# Side-chain replacements in a minibinder against a DUF2442 protein

The target is a DUF2442 domain-containing protein from Leptolyngbyaceae.

Target sequence: MLRNKAINAHYDRERKALVVDFADGSAGIWPVRLLEMVRYDGNAWVPVEATEAQLEAVELGGEHIYWDELGQDFRISDLKAGIYGREPWMAKIQQQMAIAS

Starting binder sequence: MKLTKEKRKHIRKLISFLEKIKKENEGQDIESPEPDTEEERQFFVLRFLAVLLEGKGEKAVQVGLNAAKGMRPEEVEAFKKDVEELLNQ

Structure prediction before any mutation:
Amino acid sequence: MLRNKAINAHYDRERKALVVDFADGSAGIWPVRLLEMVRYDGNAWVPVEATEAQLEAVELGGEHIYWDELGQDFRISDLKAGIYGREPWMAKIQQQMAIAS
Amino acid sequence: MKLTKEKRKHIRKLISFLEKIKKENEGQDIESPEPDTEEERQFFVLRFLAVLLEGKGEKAVQVGLNAAKGMRPEEVEAFKKDVEELLNQ
């Protein structure tokens, strides 16, 4: 099975989305509101709010995209598989998508 | 590389929280398609270190925790051991 390496990542303000370009010429686009933005306070994961300027500072490395200023990290293979956060987050957004259909 | 007492404290904090995350992830159905390679884990360690050396210890800990958020327990353990090696420097 061939790993399709990510070669670039950026934030698209108009779509409010993470865009990742891959070596085979394809791209992934994920609205940022799908991504579980949390920080660990020592006991629980709690929400983090991000400005668009902070989101524009996304970086790519180690087959992850990350926002070090926000302390956020997402594995690209998870994003490609439709995994955007922990199981409770995923259940919540899947319910929202079912309602909006 | 010389680590101050405060930087060592943050490294130990990350290690402690990674053990909690490993236990949490043992209780969850993690569907991640592929594990990180050793090279990818080393990149996370270097990223953690870079932020720590900038004097941003709490942010550095969060960087490490978020990298581990969706990892399988065995991946968290491997990452934890890589972080532990920093205390041997």

All structures here are computed rather than measured, as are all effects, which reflect how a structure prediction model scores the interface.

## 1. D36V

Replacing a binder loop aspartate, D36V, sharply increases predicted affinity. D36 forms a hydrogen bond with target H64 and a salt bridge with target R75, whereas valine only grazes R75. Binder E40 takes over both interactions, and the backbone of binder P35 also bonds to R75. The benefit may therefore come from this reorganization more than from valine itself. The mutant becomes the current lead.

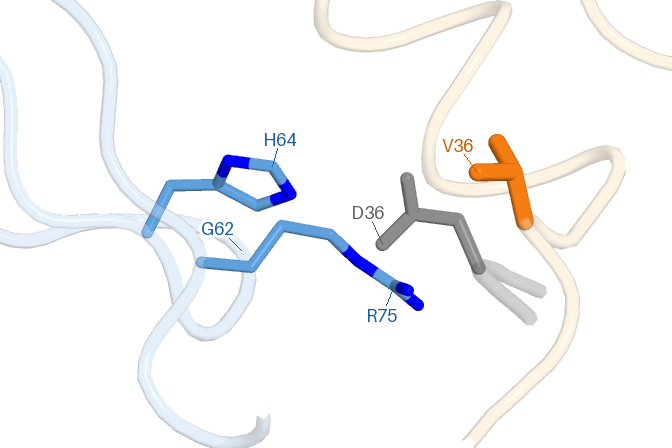
D36V beside target G62, H64 and R75, with the old side chain gray, the new one orange and target residues blue. These views use one predicted model apiece and draw its polar contacts as dashes; a bond that most other predictions lack is treated as absent in the text.

## 2. Q62M

In the binder's third helix, Q62M ranks far lower than the current lead. Glutamine rests against target R39 and hydrogen-bonds to the backbone of target Y40. Methionine keeps the R39 contact and reaches target L70 and G71, but loses the bond. The added packing apparently cannot substitute for the amide, and Q62 stays.

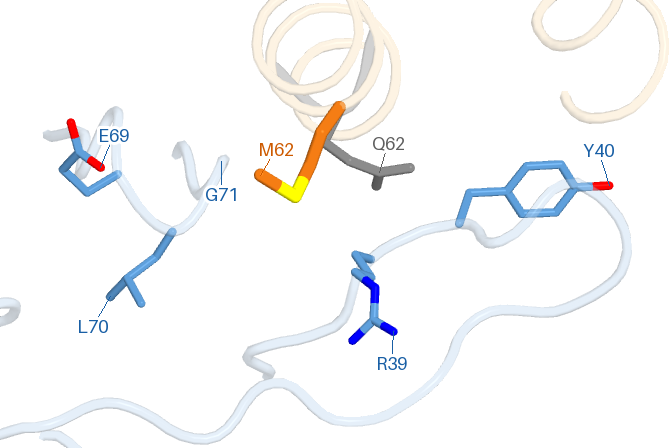
Q62M with target R39, Y40, L70 and G71.

## 3. E40W

The second-helix replacement E40W leaves predicted affinity about the same. Glutamate's hydrogen bond to target H64 and salt bridge to R75 give way to tryptophan packing against target E63, H64 and R75. Binder E34 and P35 also lose their backbone bonds to R75. The broad aromatic surface plausibly offsets these polar losses, but the replacement is not carried forward.

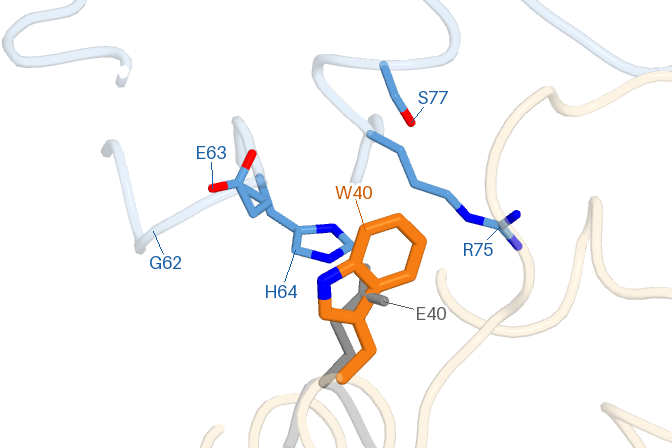
E40W with target E63, H64 and R75.

## 4. I21V

I21V, in the first helix, ranks level with the current lead. Isoleucine lies against target Y40 and W45; the shorter valine retains only W45, while binder K20 picks up contact with Y40. This aromatic patch seems to tolerate a slightly smaller aliphatic partner. The current lead keeps I21.

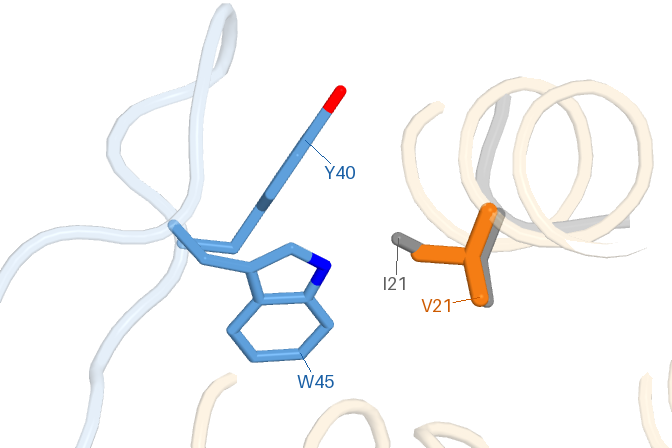
I21V with target Y40 and W45.

## 5. P35W

The loop replacement P35W is predicted to diminish binding. Both residues bond to target R75 through their backbone, and the indole finds no additional partner. Elsewhere, binder E24 loses a salt bridge to target R86, but that also occurs in the neutral E40W mutant. The contacts do not clearly explain the decline, and proline is retained.

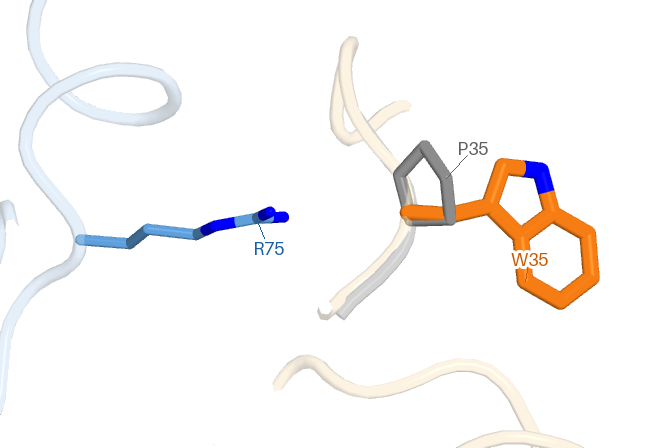
P35W with target R75.

## 6. I21W

With I21W in the first helix, predicted affinity decreases steeply. Despite its size, tryptophan loses isoleucine's contact with target Y40 and scarcely meets W45. Nearby binder E24 also loses its bonds to target W45 and R86. Since valine is tolerated here, the likely problem is a ring too bulky for the site. The mutant is set aside.

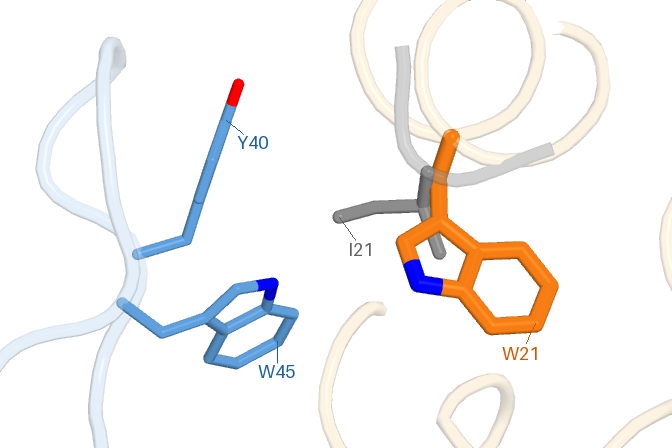
I21W with target Y40 and W45.

## 7. R47D

Reversing a second-helix charge with R47D gives a mutant that is inferior by the score. Arginine lies against target Y66 and forms salt bridges with target D68 and D73. Aspartate preserves the Y66 contact but puts a negative charge near both carboxylates, probably turning attraction into repulsion. R47 remains.

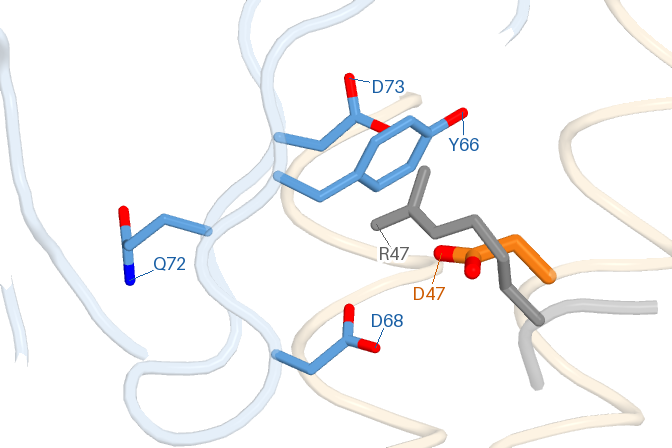
R47D with target Y66, D68 and D73.

## 8. E31L

E31L, in the loop after the first helix, is predicted to boost binding. Glutamate makes only marginal contact with target I83, whereas leucine settles against target I83, E87 and M90. A nonpolar side chain plausibly suits the isoleucine and methionine there, and it removes a negative charge from the vicinity of E87. The replacement joins D36V in the current lead.

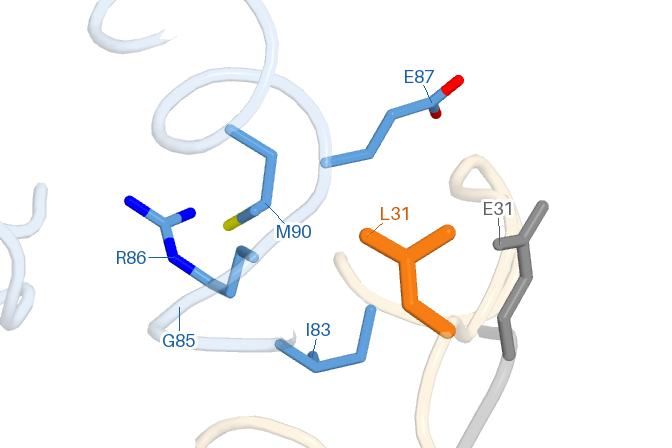
E31L with target I83, E87 and M90.

## 9. P33R

In the same loop, P33R ranks lower than the current lead. Arginine keeps proline's contact with target D78 and adds a salt bridge to it, but also approaches the positive target R75. Binder L31 meanwhile loses contact with target M90. Repulsion and the loss of proline's rigidity may outweigh the new ion pair, and P33 is kept.

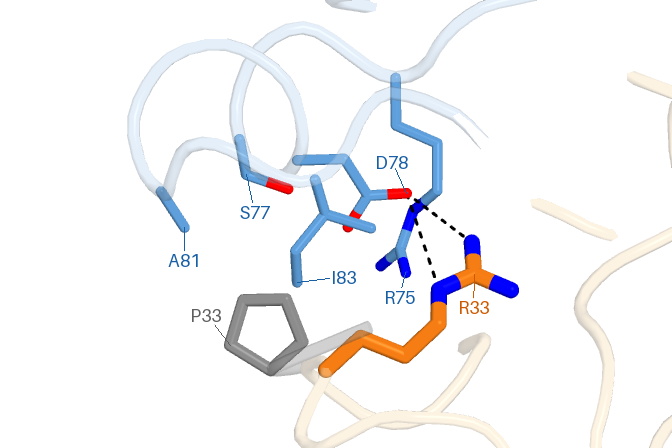
P33R with target R75 and D78.

## 10. G70N

Predicted affinity increases with G70N, in the loop after the third helix. Glycine has no consistent partner, while asparagine hydrogen-bonds to the backbone of target G85. Binder K56 and K59 gain contacts with target E69, and binder R47 exchanges target D73 for E59 as a salt-bridge partner. The new bond probably helps secure the loop, although these wider shifts may contribute. This mutant is now the current lead.

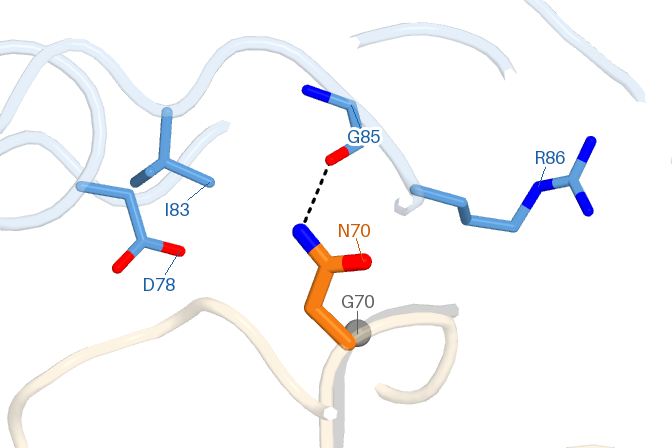
G70N with target G85 and R86.

## 11. N66L

The third-helix mutant N66L is markedly inferior by the score. Asparagine hydrogen-bonds to the backbones of target V38 and G71 and touches Q72. Leucine contacts target W45, G71 and Q72 but can form neither bond, and binder L31 loses contact with target I83. A branched, nonpolar side chain may fit poorly against this polar backbone. N66 is retained.

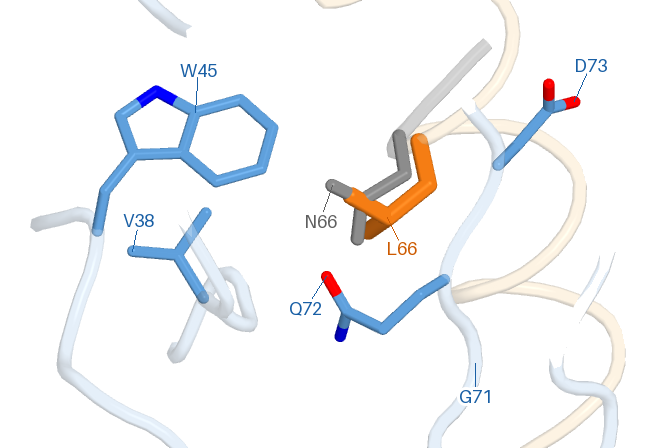
N66L with target V38, W45, G71 and Q72.

## 12. E34Y

Placing tyrosine in the binder loop, E34Y, decreases predicted affinity. The backbone bond to target R75 survives, and the ring adds contact with target S77. However, neighboring binder P33 parts from target A81, and binder R47 switches from target E59 back to D73. These mixed changes offer no clear cause, and the mutant is dropped.

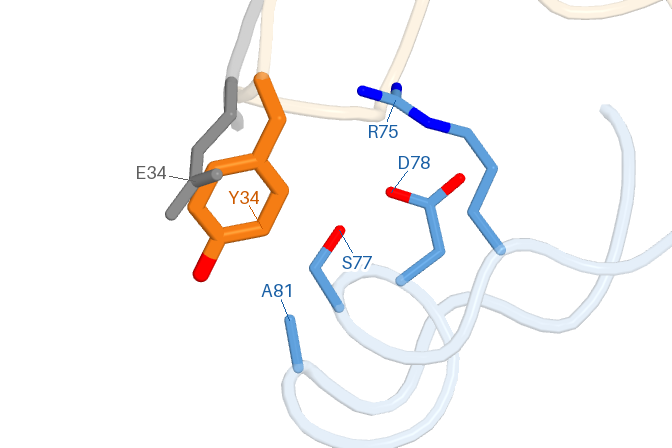
E34Y with target R75, S77 and A81.

## 13. N70Y

N70Y, just beyond the third helix, is predicted to diminish binding greatly. Tyrosine lies against target G85 and R86 but gives up asparagine's bond to the G85 backbone. Binder K56 loses its packing against target E69, and binder K59 its bond to that residue's backbone. The position appears to favor a compact hydrogen-bonding group over a large ring, so N70 stays.

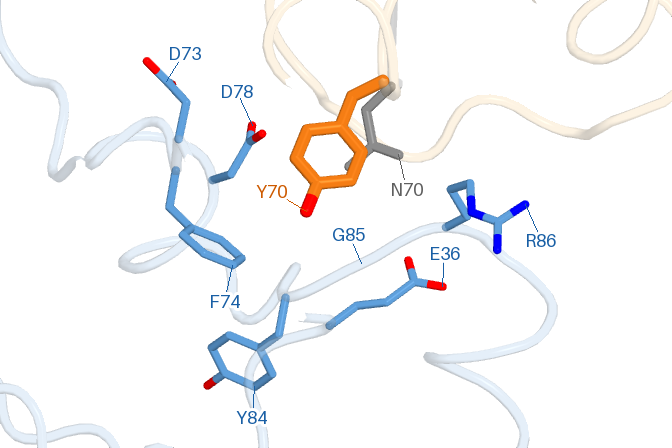
N70Y with target G85 and R86.

## 14. E40Q

The second-helix mutant E40Q ranks lower than the current lead. Glutamine only brushes target H64 and R75, losing glutamate's hydrogen bond and salt bridge. Given that tryptophan is tolerated in an earlier lead, this position seems to need either charge pairing or extensive packing, and glutamine supplies neither. E40 is kept.

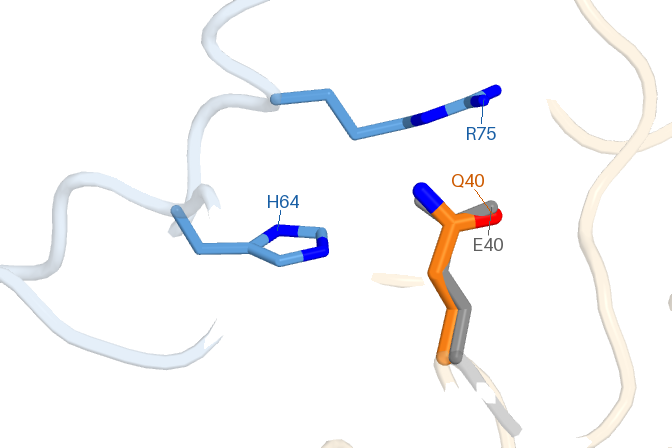
E40Q with target H64 and R75.

## 15. N66W

A large decrease in predicted affinity follows N66W in the third helix. The model cannot place this mutant reliably on the target, so its contacts cannot be interpreted. Tryptophan may simply be too large for the space where asparagine meets the backbones of target V38 and G71. The current lead is unchanged.

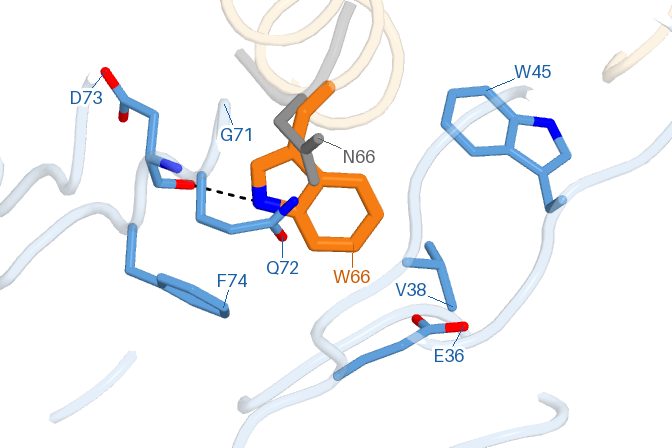
N66W with target V38, W45, G71 and Q72.

## 16. N66G

Removing the same side chain with N66G is roughly neutral by the score. Glycine loses both bonds to the target backbone and has little contact with target G71 and D73. New salt bridges, from binder K69 to target E36 and binder R47 to target D73, may compensate. The asparagine bonds thus appear dispensable, suggesting that leucine and tryptophan suffer mainly from ill-fitting nonpolar bulk. The replacement is not adopted.

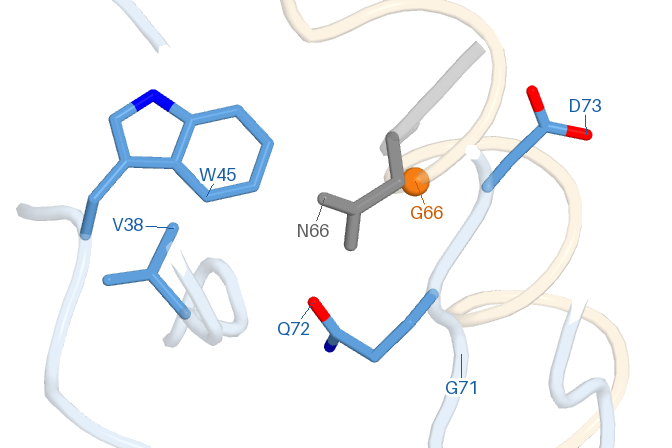
N66G with target V38, G71 and D73.

## The resulting design

The best design carries E31L, D36V and G70N. It ranks far higher than the starting binder, and its interface is predicted with confidence.

Final binder sequence: MKLTKEKRKHIRKLISFLEKIKKENEGQDILSPEPVTEEERQFFVLRFLAVLLEGKGEKAVQVGLNAAKNMRPEEVEAFKKDVEELLNQ

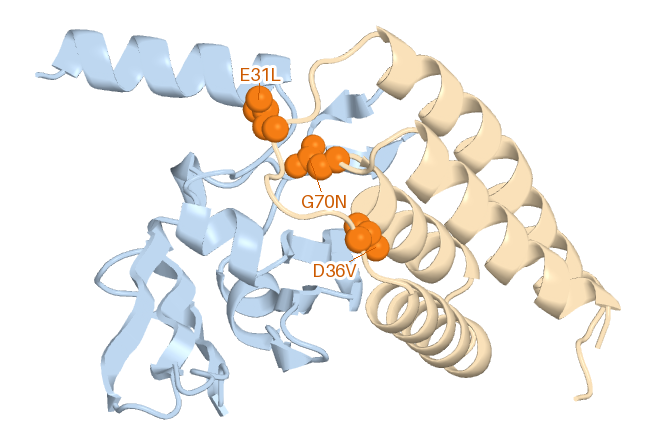
The final complex, with the target pale blue, the binder pale orange and side chains that differ from the start as orange spheres.

For this target, the predictions favor moderately sized aliphatic side chains at two patches: isoleucine or valine at binder position 21, by target Y40 and W45, and leucine at position 31, by target I83 and M90. They favor amides at binder positions 62 and 70, which bond to the backbones of target Y40 and G85. Arginine at binder position 47 suits the acidic surface around target D68. Near target H64 and R75, the preferred arrangement is binder V36 with E40, although tryptophan at 40 does about as well. Binder position 66 accepts asparagine or glycine.

The predictions argue against large rings at binder positions 21, 66 and 70, leucine at 66, methionine at 62, aspartate at 47 and glutamine at 40. They also favor keeping the binder's P33, E34 and P35, where each larger replacement tried ranks lower, even when it adds a contact.